Researcher: The target is a cystatin-B-like protein from Anura: MAMVGGLGKSKPADEALQTLCDQVRPEVEAREGRTFSTFTAVECKTQVVSGTNYFIKVQVSDDEFIHVRVHKALPHEQGKLTLSACQGGKTKQDEILHF

The starting nanobody, numbered sequentially along its chain, is: QVQLQESGGGLVQAGGSLRLSCAASGNIFRIYYMGWYRQAPGKERELVAGITSDGITYYADSVKGRFTISRDNAKNTVYLQMNSLKPEDTAVYYCAVDANPGEDSIIGDIYWGQGTQVTVSS

Structure prediction before any mutation:
Amino acid sequence: MAMVGGLGKSKPADEALQTLCDQVRPEVEAREGRTFSTFTAVECKTQVVSGTNYFIKVQVSDDEFIHVRVHKALPHEQGKLTLSACQGGKTKQDEILHF
Amino acid sequence: QVQLQESGGGLVQAGGSLRLSCAASGNIFRIYYMGWYRQAPGKERELVAGITSDGITYYADSVKGRFTISRDNAKNTVYLQMNSLKPEDTAVYYCAVDANPGEDSIIGDIYWGQGTQVTVSS
Repeated sequence: MAMVGGLGKSKPADEALQTLCDQVRPEVEAREGRTFSTFTAVECKTQVVSGTNYFIKVQVSDDEFIHVRVHKALPHEQGKLTLSACQGGKTKQDEILHF
Repeated sequence: QVQLQESGGGLVQAGGSLRLSCAASGNIFRIYYMGWYRQAPGKERELVAGITSDGITYYADSVKGRFTISRDNAKNTVYLQMNSLKPEDTAVYYCAVDANPGEDSIIGDIYWGQGTQVTVSS
């Protein structure tokens, strides 16, 4: 268990977050067993650990969302991104919660 | 566009103390994390200590109880107080930050300093 700060407030996605999502998209698709026609980051909460956890709401169709957790490592690992977890079957209204 | 300037390194006898400073300058919107790393000859660069903007600290096991990291947010400066120094602490010490230059972003960029030599004689 990493040292845990609380989840920060949700922030709307920006271009940098979308770029991060695009980097992990292939692994997300592999874990979910499907390819998505769209993969659009909508919002994010962050958590301080050894590095940073990004909890991201991603729109994968008109009415379907998933929540993705990505870990960004500390600088000695050049901020390496690791896909930590995915939660499918979310709606636009589902709040990002710790997972 | 973020520059890091390290200072405070030098030669010290075993058991002594040194205080390292690293000032971040340039076009800085926000600093998420500042940390100290070290690399001895023939070894990989390793984390020594780090501190987040919220004051959460990290320490390598080898330095716990001897080293203290702190930051001055007004000066964008991180400090490493190194006490009870051992010859094994001899290394080049690097500062690193995760920061946004210019404008807010959810994701920061990583910047490294040039390093400062610390040599602990027995």

Modeller: All the structures and binding effects here come from computational prediction, not from laboratory measurement.

Researcher: Is I106R, in the binder's CDR3, likely to make it stickier toward the target?

Modeller: No, likely less sticky. I106 packs against the target's A13, D14, L17, C44 and Y54, and its backbone hydrogen-bonds to D14. With arginine, the complex cannot be placed reliably. A long, charged side chain probably suits this largely hydrophobic patch poorly, so I106 stays.

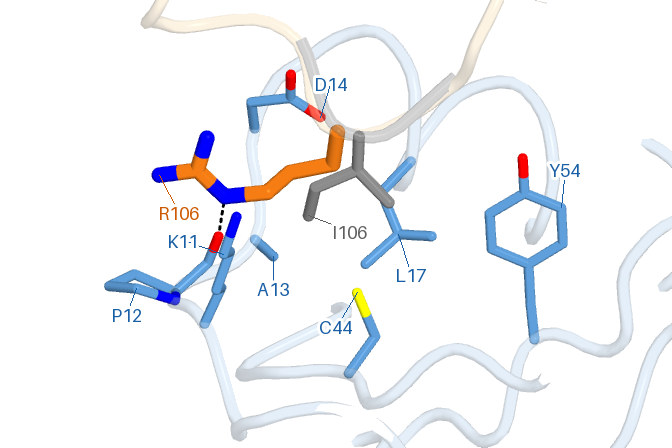
I106R near target residues A13, D14, L17, C44 and Y54, with the old side chain gray, the new one orange and the target's residues blue. In every panel, a dashed line is a polar contact in that particular model; the text counts only contacts that most of the models share.

Researcher: Quick sanity check on its neighbor, I107F: gain, loss, or wash?

Modeller: A large predicted loss. I107 rests against the target's helix residues A16, L17 and L20, and against Y54 on a strand. Phenylalanine leaves the binding arrangement uncertain. It is hydrophobic too, so its larger, flat ring is the likely problem.

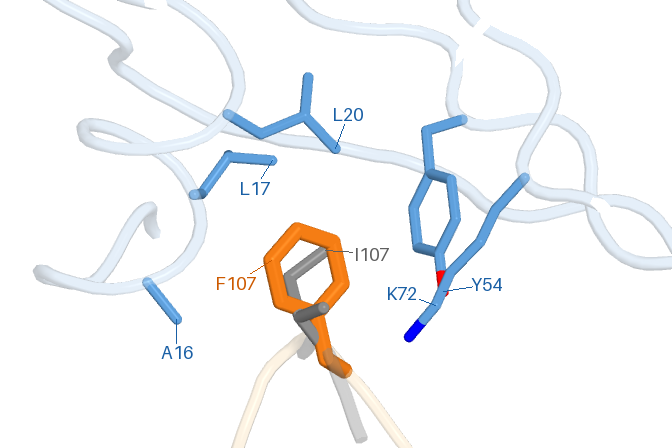
I107F with target residues A16, L17, L20 and Y54.

Researcher: With the D54G variant in CDR2, does the binder become less sticky?

Modeller: No, it is predicted to be about equally sticky. The binder's D54 only grazes target V48, and glycine makes no lasting contact, so there seems little to lose. The replacement is not kept.

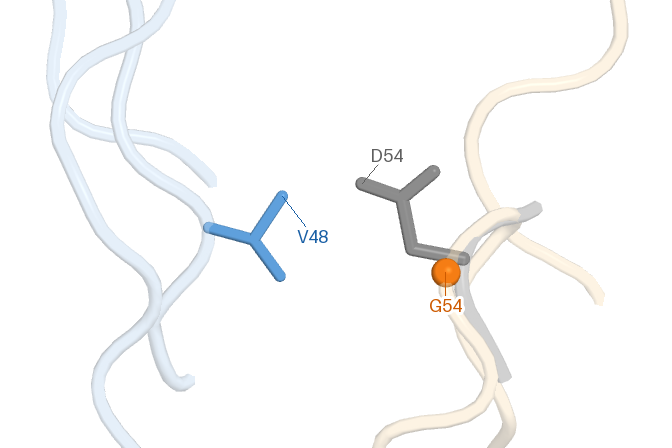
D54G beside target V48.

Researcher: Is I56V, also in CDR2, likely to make it stickier?

Modeller: No, likely unchanged. I56 leans on target V48, and the shorter valine gives up that contact, which suggests it contributes little. The starting sequence remains the best design so far.

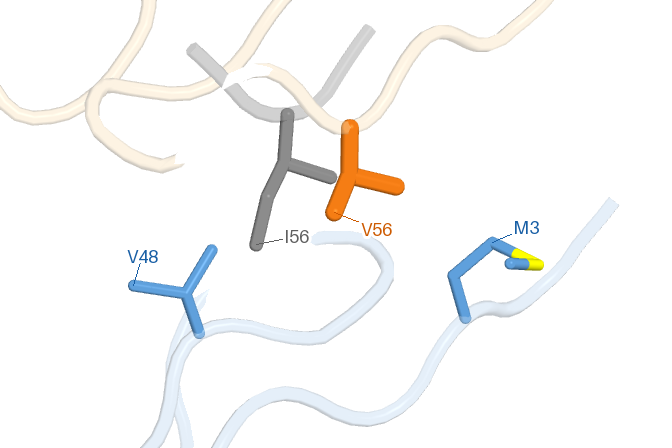
I56V with target residues M3 and V48.

Researcher: Y58N in CDR2 together with S105L in CDR3: gain, loss, or wash?

Modeller: A predicted wash. Y58 packs against target V49 and S50 and hydrogen-bonds to the V49 backbone, whereas asparagine just brushes S50 and L74. S105 hydrogen-bonds to target D14, while leucine only skims K11 and D14. Both bonds may be dispensable, though the pairing hides their separate effects. Neither replacement is kept.

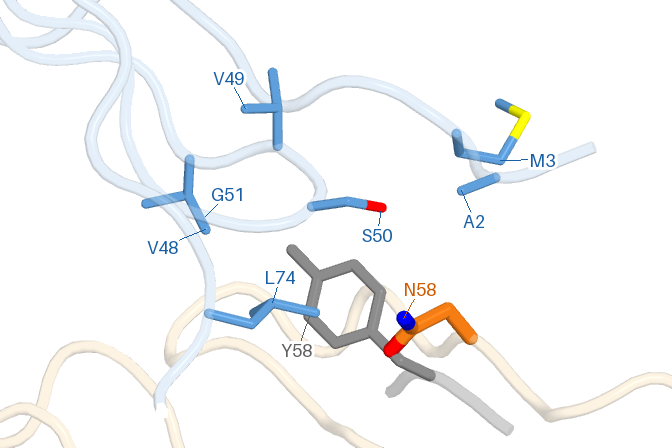
Y58N with target residues V48, V49, S50 and L74.

Researcher: Does the Y33P variant in CDR1 make the binder less sticky?

Modeller: Yes, less sticky in the prediction. Y33 lies against the target's loop residues L74 and P75, and the proline variant has no dependable placement. Proline offers less reach and constrains the backbone, and either could account for the loss.

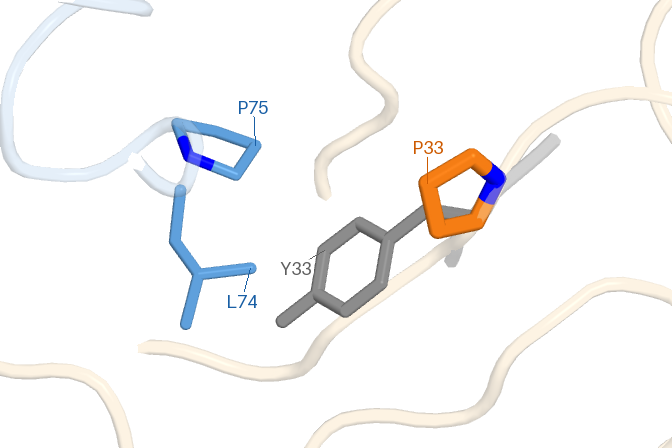
Y33P, laid onto the earlier design's pose, with target residues L74 and P75.

Researcher: Is I107Y likely to make it stickier?

Modeller: No, likely far less sticky. As with phenylalanine, the isoleucine's fit against target A16, L17, L20 and Y54 gives way to an uncertain complex. Both aromatic results suggest a site suited to a smaller, branched side chain.

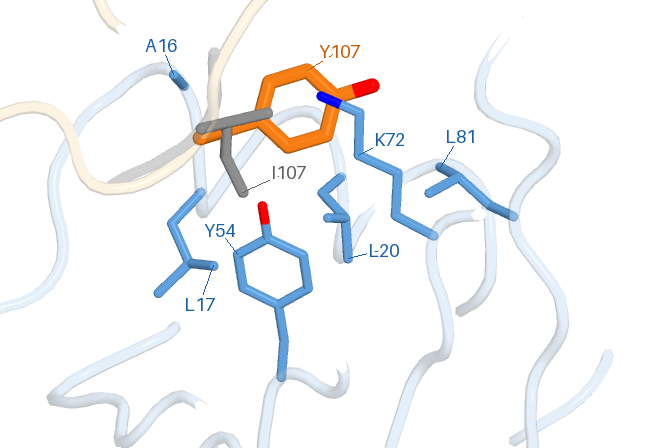
I107Y with target residues A16, L17, L20 and Y54.

Researcher: And I106E: gain, loss, or wash?

Modeller: A large predicted loss, with no trustworthy arrangement. Glutamate would bring a negative charge to the patch around target L17, C44 and Y54, close to the acidic D14. Since both charges fare worse than isoleucine, the site appears to favor nonpolar packing.

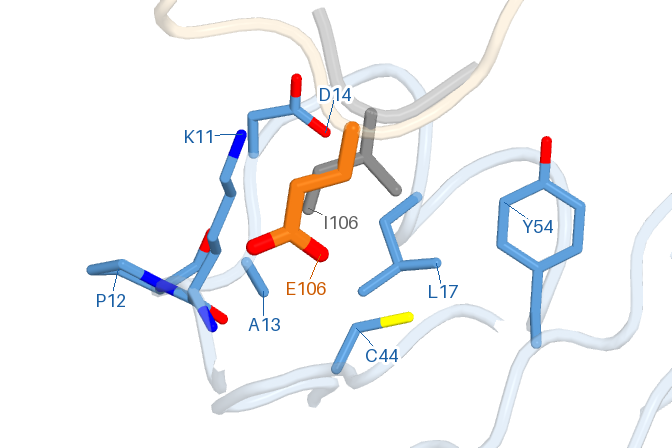
I106E with target residues A13, D14, L17, C44 and Y54.

Researcher: With the I110Y variant in CDR3, does the binder become less sticky?

Modeller: No, it is predicted to become stickier. I110 touches target P75 and Q78. Tyrosine keeps both, reaches K72 and G79, and hydrogen-bonds to the A73 backbone. A broad ring with a polar tip plausibly suits this loop, covering more surface while pairing with its backbone. Elsewhere, binder I56 picks up target V4, and I107 loses L20. This becomes the best design so far.

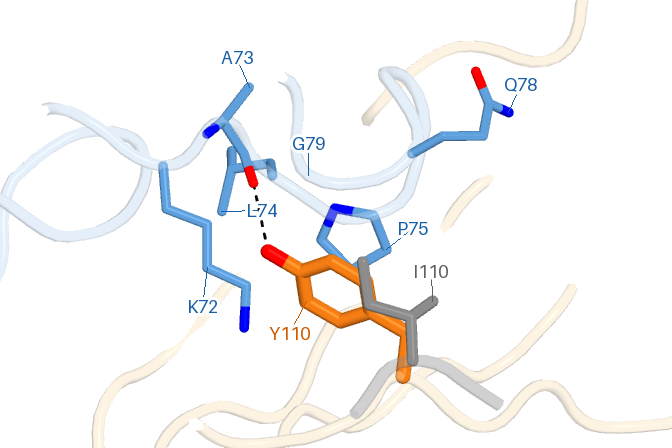
I110Y with target residues K72, A73, P75, Q78 and G79.

Researcher: On that design, is Y58H together with D98N in CDR3 likely to make it stickier?

Modeller: No, likely far less sticky. Beforehand, Y58 engages target V49 and S50, and D98 forms a salt bridge with target K72. Histidine is a smaller ring and asparagine lacks the charge, but the variant's placement is too uncertain to show new contacts. The loss cannot be assigned to either replacement alone, and both are dropped.

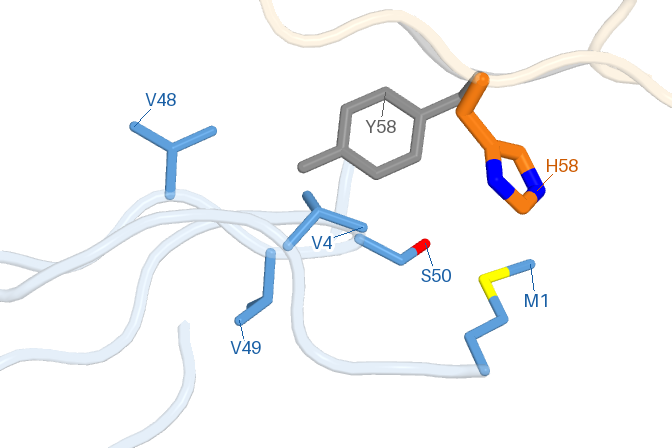
Y58H, laid onto the earlier design's pose, with target residues V48, V49 and S50.

Researcher: Quick check on G108L in CDR3: gain, loss, or wash?

Modeller: A large predicted loss. G108 hydrogen-bonds to target K72 through its backbone, and with leucine no convincing complex emerges. Glycine allows a close approach and unusual backbone angles, and leucine may deny the loop either one.

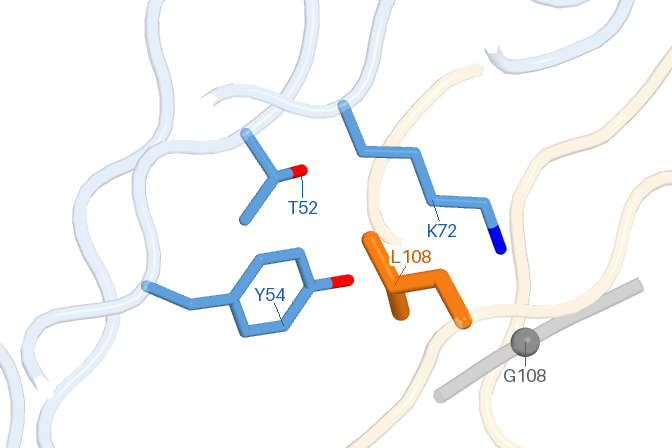
G108L with target residues T52, Y54 and K72.

Researcher: Does the Y32N variant in CDR1 make the binder less sticky?

Modeller: No, the prediction is stickier. Neither side chain holds a stable contact with the target. Elsewhere, the backbone of binder E103 gains a hydrogen bond to target K11. Meanwhile I56 loses target V4, D98 loses its salt bridge to K72, and I106 loses its backbone bond to D14. These shifts do not clearly explain the gain, but Y32N joins I110Y in the best design so far.

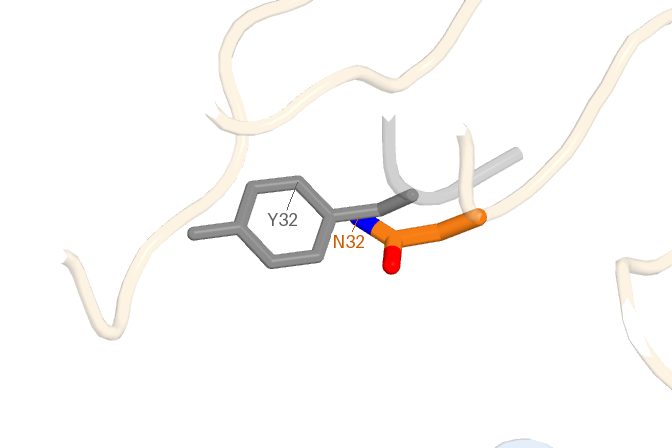
Y32N, with no target residue close enough to be drawn.

Researcher: Is G108K likely to make it stickier?

Modeller: No, likely far less sticky. The glycine's backbone bond to target K72 again gives way to an unresolved arrangement. Lysine could repel K72, but uncharged leucine also fares badly, so crowding or backbone strain is the simpler inference. G108 stays.

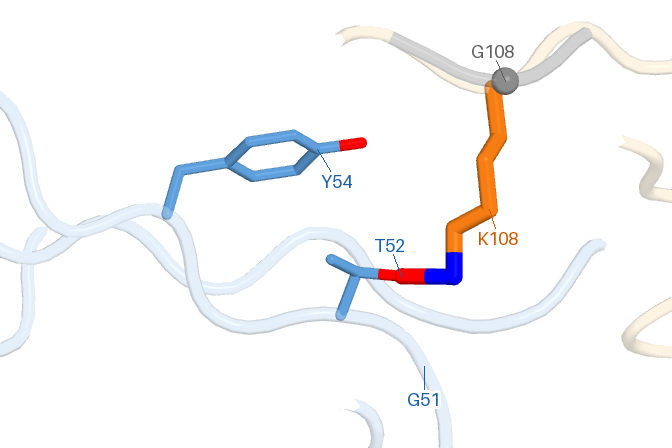
G108K with target residues G51, T52 and Y54.

Researcher: S53I in CDR2: gain, loss, or wash?

Modeller: A predicted gain. Serine makes only glancing contact with target V48, and isoleucine has no persistent target contact, so the contacts do not explain it. S53I is carried forward.

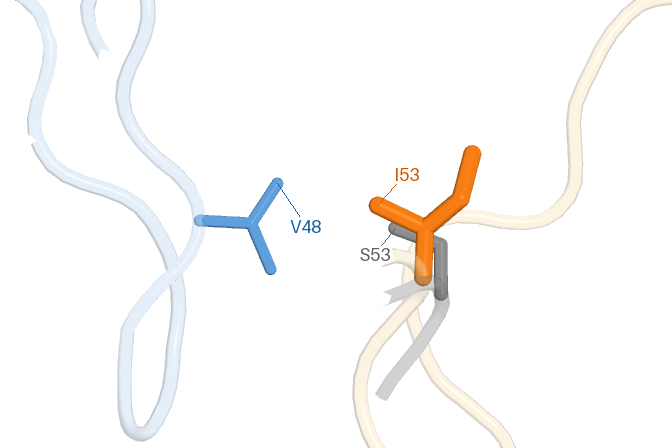
S53I beside target V48.

Researcher: With Y33I in CDR1 and N100V in CDR3 together, does the binder become less sticky?

Modeller: No, it is expected to become stickier. Where Y33 lies against target L74 and P75, isoleucine contacts V48, G51 and L74, bridging two parts of the target with a nonpolar side chain. Binder L47 and Y58 also gain packing against L74, and Y37 against P75. Position 100 has no regular target contact before or after. The new packing is a plausible cause, but neither replacement can take the credit alone. Both enter the best design so far.

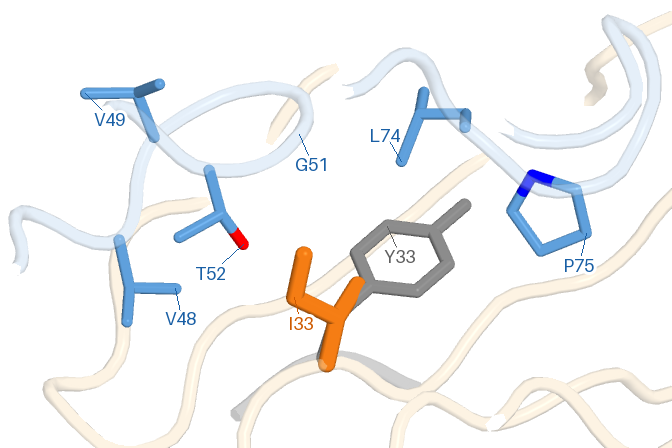
Y33I with target residues V48, G51, L74 and P75.

Researcher: Is D104N in CDR3 likely to make it stickier?

Modeller: No, likely unchanged. D104 has a salt bridge to target K11 in the starting design, but by now it only brushes K11 and D14. Asparagine does the same, while binder I56 picks up target M3. The charge seems unimportant at this stage, and D104 is retained.

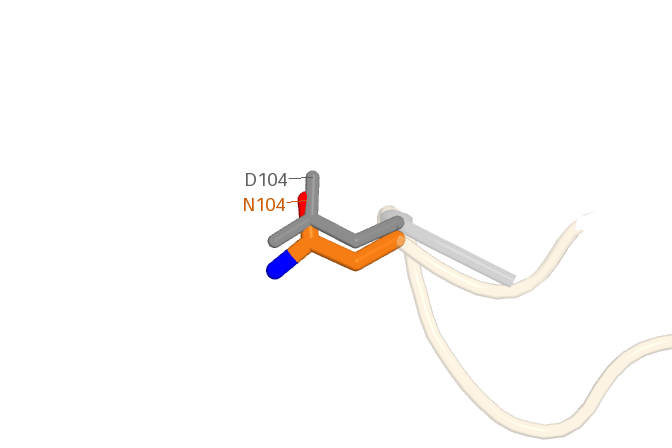
D104N, with no target residue near enough to be drawn.

Researcher: D104Y: gain, loss, or wash?

Modeller: A large predicted loss. Tyrosine gives up the light contact with target K11 and merely grazes D14, while binder I106 gains packing against D14. Those small changes do not account for the drop. The bulky ring may disturb the shape of CDR3.

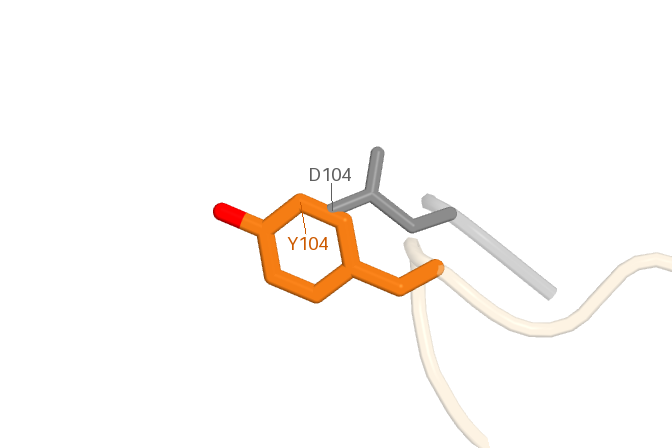
D104Y, with no target residue within drawing range.

Researcher: With the D104G variant, does the binder become less sticky?

Modeller: Yes, it is predicted to be less sticky, even though glycine trades the faint contacts with target K11 and D14 for a backbone hydrogen bond to K11. With asparagine tolerated and both tyrosine and glycine unfavorable, a small polar side chain may help hold the loop's shape. D104 stays.

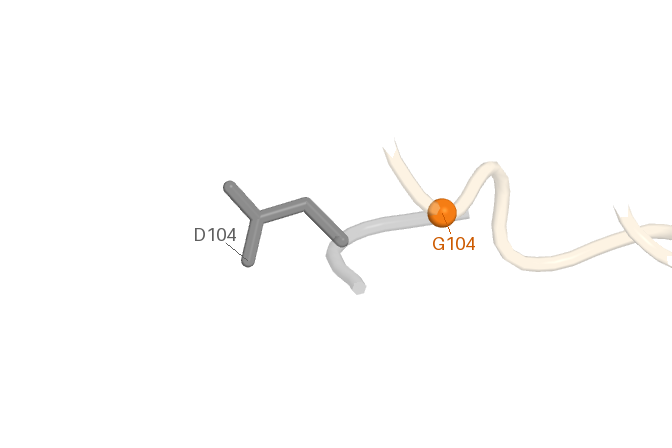
D104G, with the old binder laid onto the new pose and no target residue close enough to be drawn.

Researcher: Which design is best overall?

Modeller: The one carrying Y32N, Y33I, S53I, N100V and I110Y. It is predicted to bind far better than the start, and its interface is modelled with confidence. Its sequence is: QVQLQESGGGLVQAGGSLRLSCAASGNIFRINIMGWYRQAPGKERELVAGITIDGITYYADSVKGRFTISRDNAKNTVYLQMNSLKPEDTAVYYCAVDAVPGEDSIIGDYYWGQGTQVTVSS

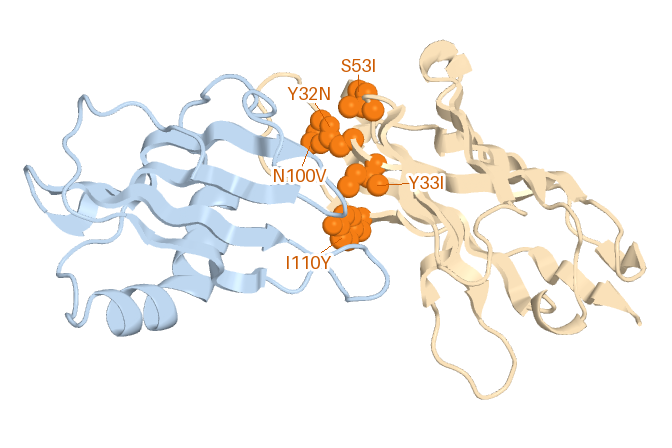
The whole final complex, with the target pale blue, the binder pale orange and the side chains that differ from the start as orange spheres.

Researcher: What does this target want from a binder?

Modeller: The predictions favor branched, nonpolar side chains at binder positions 106 and 107, against the target patch around L17 and Y54. They also favor glycine at 108, whose backbone bonds to target K72.

Along the target's K72 to G79 stretch, they favor tyrosine at binder position 110, which combines broad packing with a hydrogen bond to the A73 backbone. The binder's framework residues Y37, L47 and W112 cover L74, P75 and H76 between them, though none is varied here. Binder I33, favored in combination with V100, links target L74 to V48. N32, which touches V48 in the final complex, and I53 are favored for less clear reasons. Neither starting salt bridge survives, so this interface appears to rest mainly on packing and backbone hydrogen bonds.

The predictions argue against charge at binder position 106, aromatic rings at 107, bulky side chains at 108, proline at 33, and Y58H paired with D98N. At 104, they favor a small polar residue such as aspartate or asparagine over tyrosine or glycine.